An exposed helical surface poses a chemical problem: a binder must displace water from its nonpolar side chains without stranding the charged groups among them. Here that surface belonged to an HTH luxR-type domain-containing protein from Haloferacales, and the binder was a 93-residue helical miniprotein. Every structure and outcome below was computed, and none was measured in an assay.

Target sequence: MPKKADVEPSFSEAELEVIRYLIEHPEMSYKEIAEERGVARGTVNNAVARIRDKTRVSFATLLESPHTAEVAKEIEEDDLDELISRLKQARGGN

Starting binder: MSEKELKKELKEIFKEIKELAKEIKKTKDEEEKKKLERELAKKLVKFFKKLIEMEDLKEMIKLMKELKELSNEPTELGKYVHNRLKKIFKLEQ

Each candidate was compared with the parent sequence, the best design up to that point. All mutations were in the binder.

## Candidate 1: A41K

The interface after A41K was predicted to be far less stable. In helix 2, A41 had rested against the target's V71; with lysine, no reliable complex emerged. A long, charged side chain probably could not fit this close, nonpolar contact.

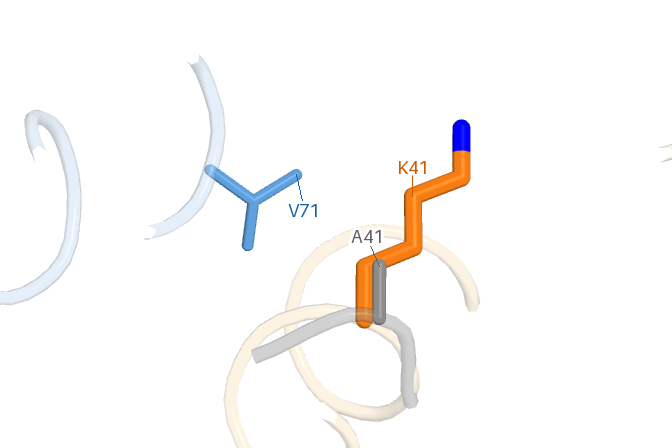
A41K overlaid on the parent's pose near V71, with the old side chain gray, the new one orange and target residues blue. Dashes in these pictures mark polar contacts in a single prediction; only those that persist from model to model count as bonds in the text.

## Candidate 2: K49R

Adding K49R was expected to make binding much tighter. Arginine kept this helix 2 position's contact with the target's L63 and added a salt bridge to E76, plausibly through its longer reach. The binder's I52 and I88 also gained packing on target R56 and F11, respectively. This became the parent sequence.

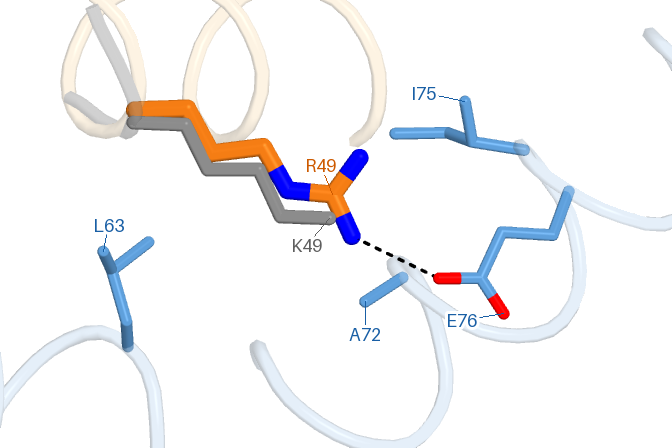
K49R with target L63, A72, I75 and E76.

## Candidate 3: K90M

With K90M, the binder's modelled hold was neither tighter nor looser. The loop lysine had only grazed the target's L16, and methionine found no lasting partner, so little seemed at stake. The mutation was not kept.

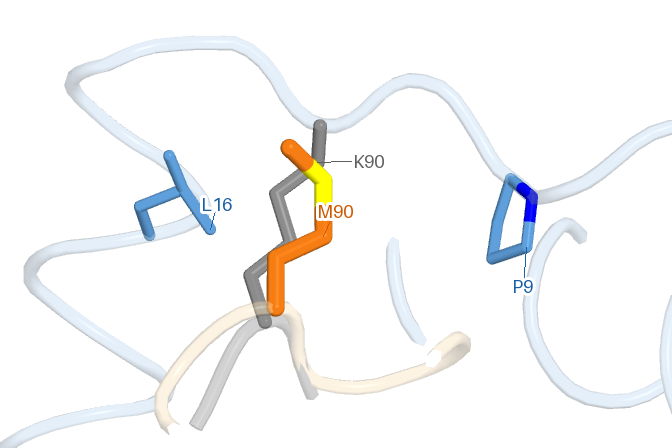
K90M with target P9 and L16.

## Candidate 4: L51P

All told, the L51P variant was predicted to bind far more weakly. L51 had packed against the target's F59, and the variant could not be placed with confidence. Proline, lacking a backbone NH, probably distorted helix 2 besides removing that packing.

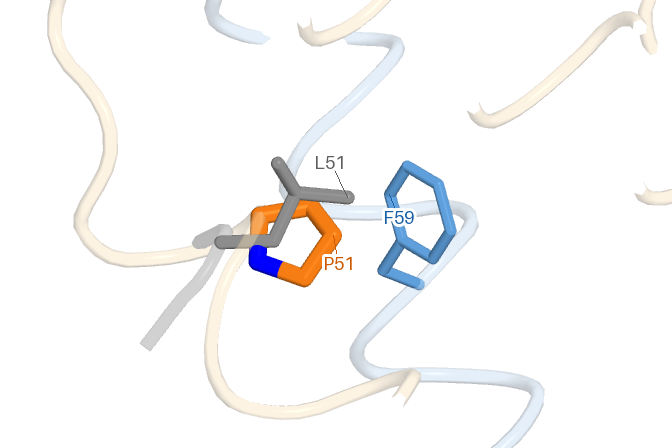
L51P with target F59.

## Candidate 5: K58G

When K58G was applied, the computed association weakened greatly. From helix 3, K58 had lain against the target's L22 and Y30 and hydrogen-bonded to the M28 backbone. Glycine merely brushed L22 and I23, and the binder's M54 lost its backbone hydrogen bond to target R56. Lysine apparently served through both its hydrocarbon stem and its polar tip.

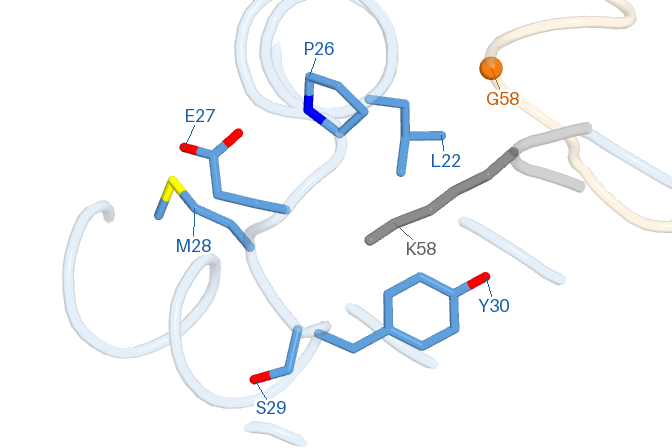
K58G with target L22, M28, Y30 and their neighbors.

## Candidate 6: K58F

Relative to the parent sequence, K58F sharply reduced predicted binding. No credible pose remained. A rigid ring offered nonpolar bulk but could not donate lysine's hydrogen bond to the target's M28. Together with glycine, it suggested that the site needed a slender side chain with a donor at its end.

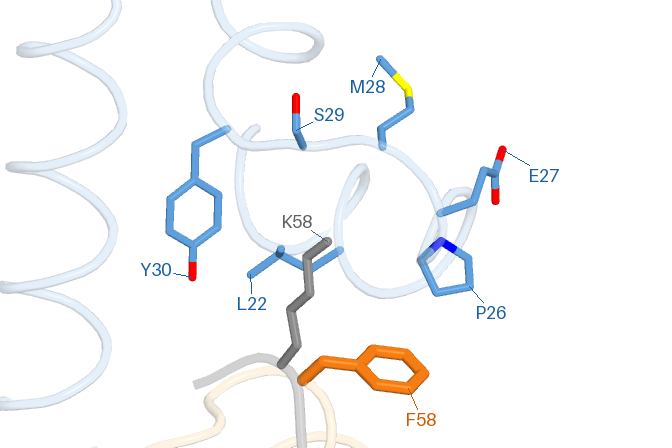
K58F with target L22, M28, Y30 and their neighbors.

## Candidate 7: R38G

The modelled interface after R38G was much less stable. R38, in helix 2, had formed a salt bridge with the target's E74, and the variant gave no dependable complex. Either the lost charge pair or glycine's tendency to loosen a helix could have been responsible.

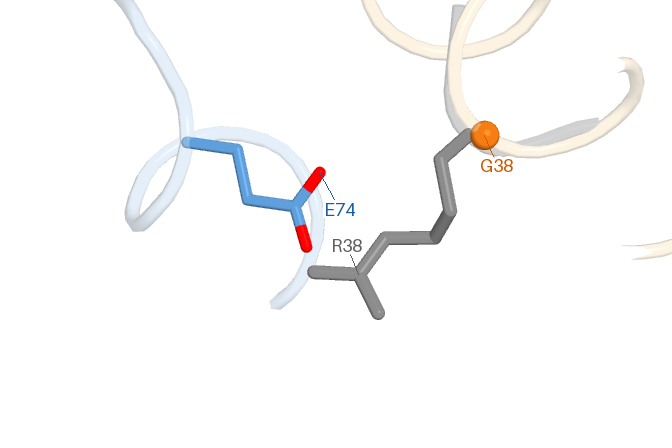
R38G with target E74.

## Candidate 8: Y80F

Introducing Y80F was predicted to make binding weaker. Both rings packed from helix 4 against the target's L62. Elsewhere, the binder's K87 lost contact with target E8, while its K65 gained a hydrogen bond to the I23 backbone. These shifts did not clearly explain the decline.

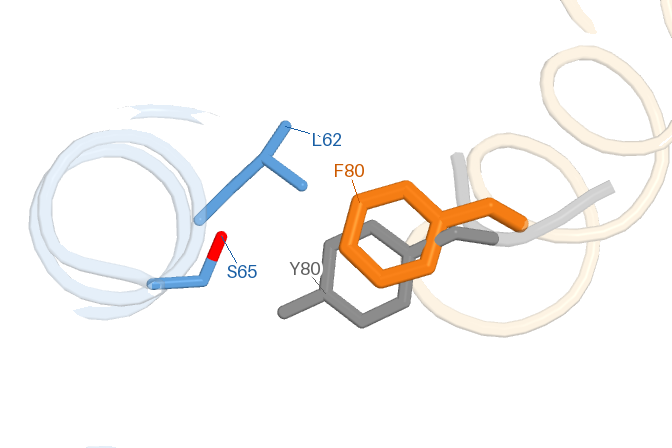
Y80F with target L62 and S65.

## Candidate 9: M64A

M64A tightened the binder's computed hold. In helix 3, methionine had packed on the target's T55 and F59, whereas alanine scarcely reached F59. However, the binder's F89 now met F59 and its Y80 met H67, although its I88 left F11. The smaller residue may have let helix 4 settle against the target. This candidate, carrying K49R+M64A, became the parent sequence.

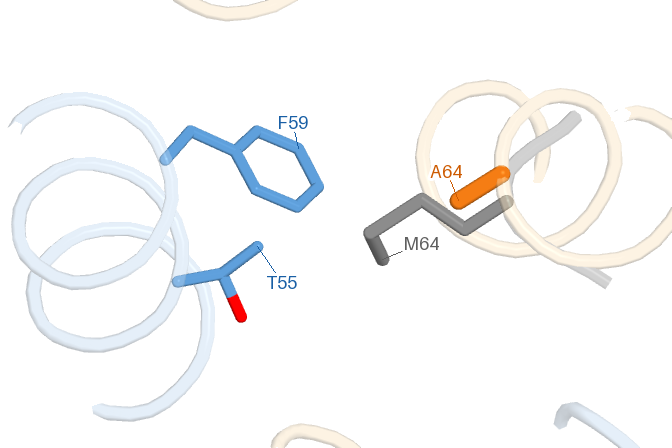
M64A with target T55 and F59.

## Candidate 10: R84Q

Overall, the R84Q variant was expected to bind about as strongly as its parent. Glutamine gave up the salt bridge from helix 4 to the target's E8, but retained packing on L62 and added V7. The charge appeared dispensable, and the parent stood.

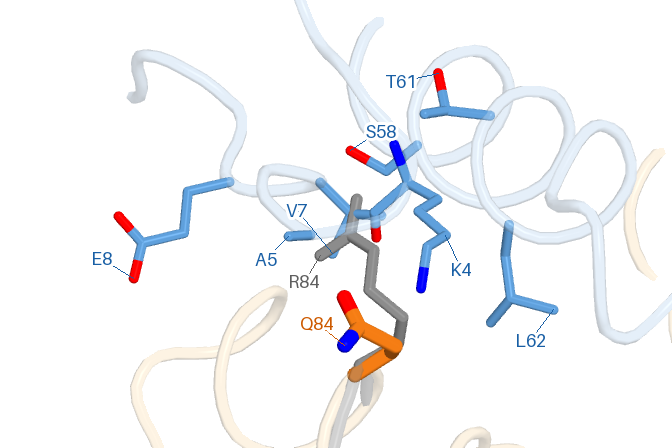
R84Q with target V7, E8, L62 and their neighbors.

## Candidate 11: L57Y

Once L57Y was made, predicted binding weakened severely. L57, in helix 3, had nestled among the target's L22, V48, I51 and R52; tyrosine yielded no trustworthy pose. The pocket was probably too tight for a ring with a polar hydroxyl.

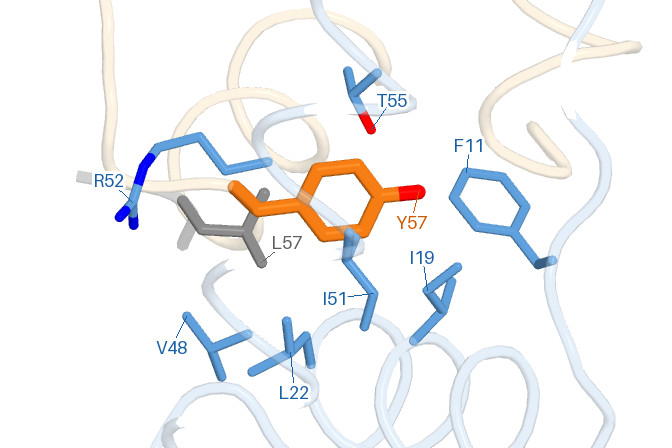
L57Y overlaid on the parent's pose among target L22, V48, I51, R52 and their neighbors.

## Candidate 12: K65E

K65E did essentially nothing to predicted binding. Lysine and glutamate both leaned from helix 3 onto the target's I23, suggesting a contact made by the stem and indifferent to the charge. The mutation was left behind.

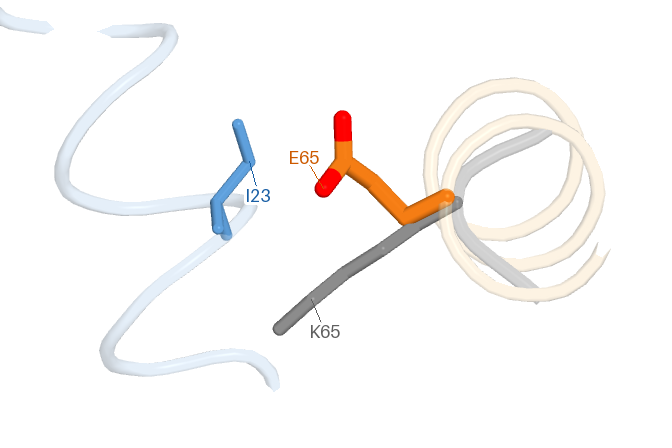
K65E with target I23.

## Candidate 13: L77N

The computed interface after L77N was about as stable as before. In helix 4, leucine's packing on the target's H67 gave way to a hydrogen bond from asparagine. Histidine can partner either chemistry, which may explain the even exchange. The parent sequence was retained.

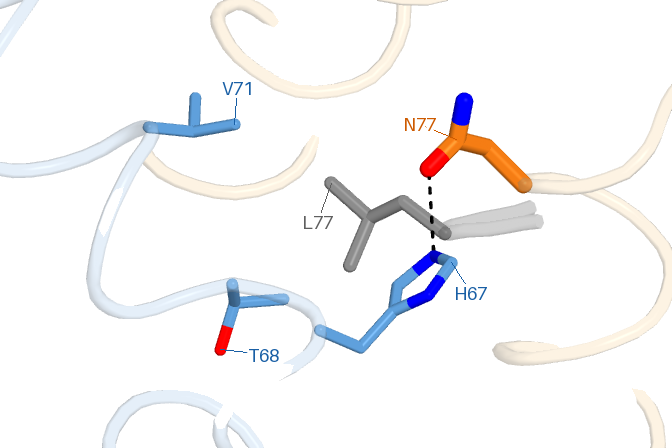
L77N with target H67, T68 and V71.

## Candidate 14: F48N

Substituting F48N was expected to make binding much weaker. F48, in helix 2, had packed against the target's F59, L62 and L63. Asparagine still touched them all and even hydrogen-bonded to the F59 backbone, but a small polar amide was presumably poor cover for so hydrophobic a patch.

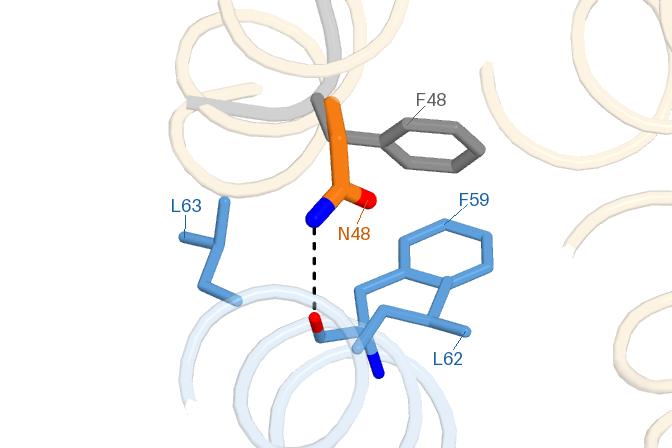
F48N with target F59, L62 and L63.

## Candidate 15: F48K

F48K left the modelled hold far looser. The contacts with target F59, L62 and L63 gave way to no reliable pose at all. As with asparagine, the likely cost was trading a broad nonpolar face for a group that prefers water.

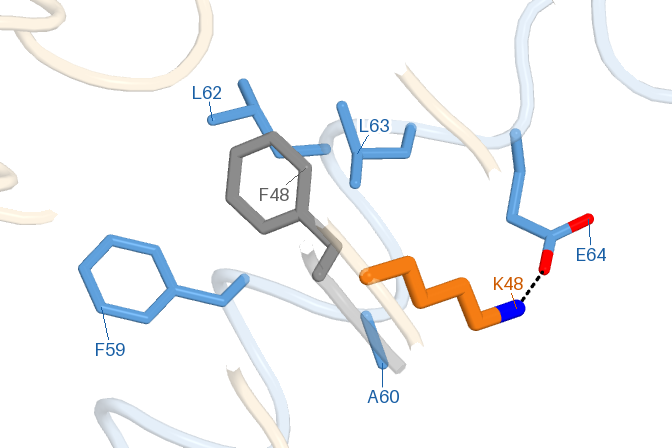
F48K with target F59, L62, L63 and their neighbors.

## Candidate 16: R49K

On balance, the R49K variant was predicted to bind no differently. Both residues packed on the target's L63, and in this parent arginine no longer bridged to E76. With lysine, the binder's R38 and K42 gained salt bridges to target E74. Arginine's earlier advantage thus may have depended on its surroundings before M64A. R49 stayed.

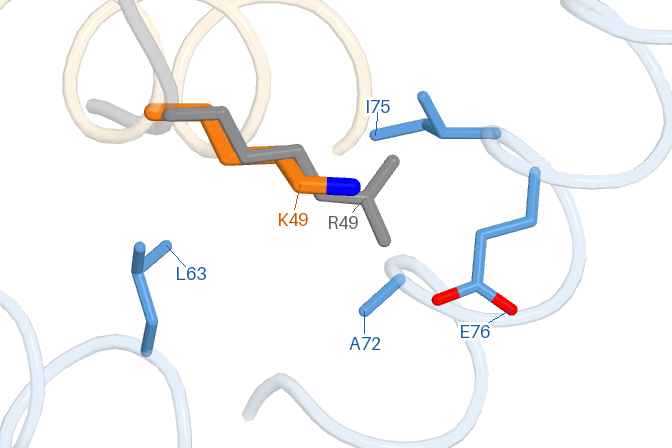
R49K with target L63, A72, I75 and E76.

## Candidate 17: Y80M

When Y80M was applied, computed binding persisted essentially unchanged. Tyrosine had touched the target's L62, S65 and H67, and methionine kept only L62. Since methionine also lacks a hydroxyl, a simple need for that group could not explain the earlier Y80F result, though the parents differed. Tyrosine was kept.

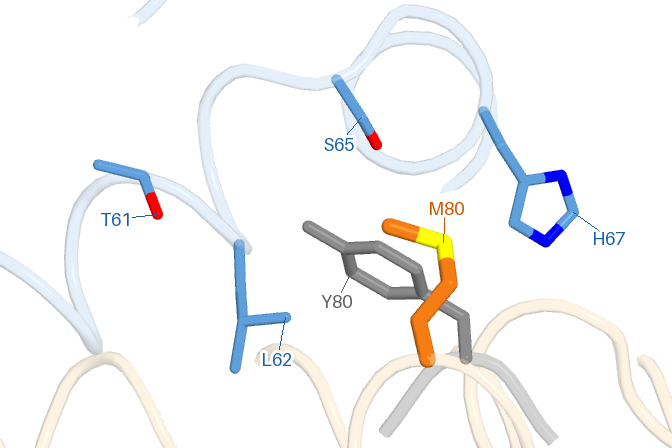
Y80M with target T61, L62, S65 and H67.

## Candidate 18: E55S

Compared with the parent sequence, E55S had little effect on predicted binding. In the loop between helices 2 and 3, serine lost glutamate's salt bridges to the target's R52 and R56 but preserved the backbone hydrogen bond to R52. Exposed charge pairs often gain little over hydration, as seemed true here. The mutation was not adopted.

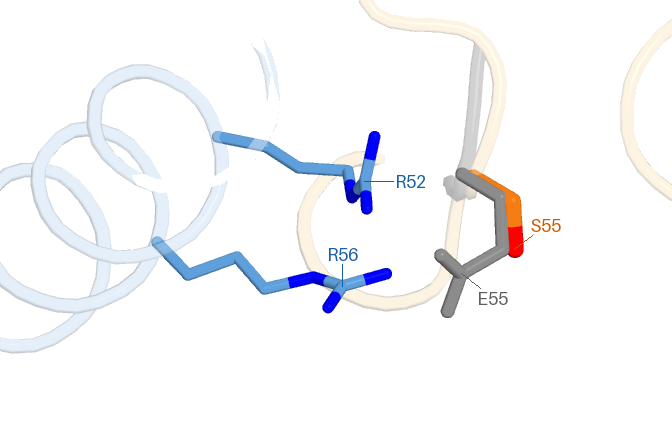
E55S with target R52 and R56.

## The resulting design

The best design carried K49R+M64A. It was predicted to bind far better than the starting binder, with a confidently modelled interface.

Final binder: MSEKELKKELKEIFKEIKELAKEIKKTKDEEEKKKLERELAKKLVKFFRKLIEMEDLKEMIKLAKELKELSNEPTELGKYVHNRLKKIFKLEQ

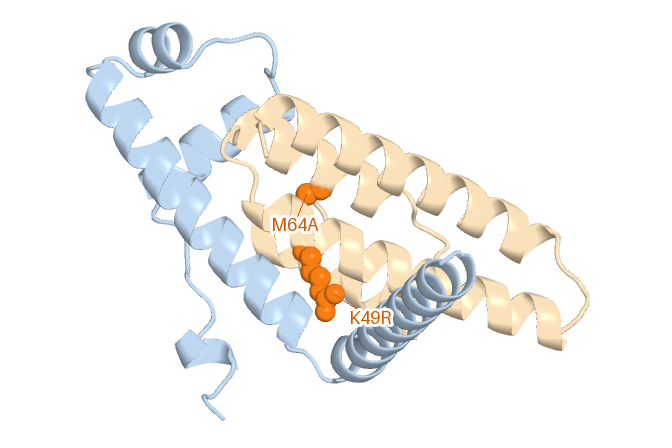
The final complex, with the target pale blue, the binder pale orange and the side chains at 49 and 64 as orange spheres.

## What the target wanted

The predictions favored closely fitted nonpolar side chains on the binder: phenylalanine at 48 over the target's F59, L62 and L63, leucine at 51 against F59, leucine at 57 in the pocket by V48 and I51, and a small alanine at 41 facing V71. Alanine was also preferred to methionine at 64, apparently leaving room for helix 4.

Around this core, they favored lysine at binder position 58, reaching the target's M28 backbone, and arginine over glycine at 38. Arginine at 49 helped in one background and matched lysine in another. Binder positions 55, 65, 77, 84 and 90 tolerated the replacements tried, while 80 accepted methionine but fared worse with phenylalanine.

The changes predicted to cost most, and so to be avoided, were polar or charged groups at 41 and 48, aromatic rings at 57 and 58, and proline or glycine at the helical contact positions where they were tried.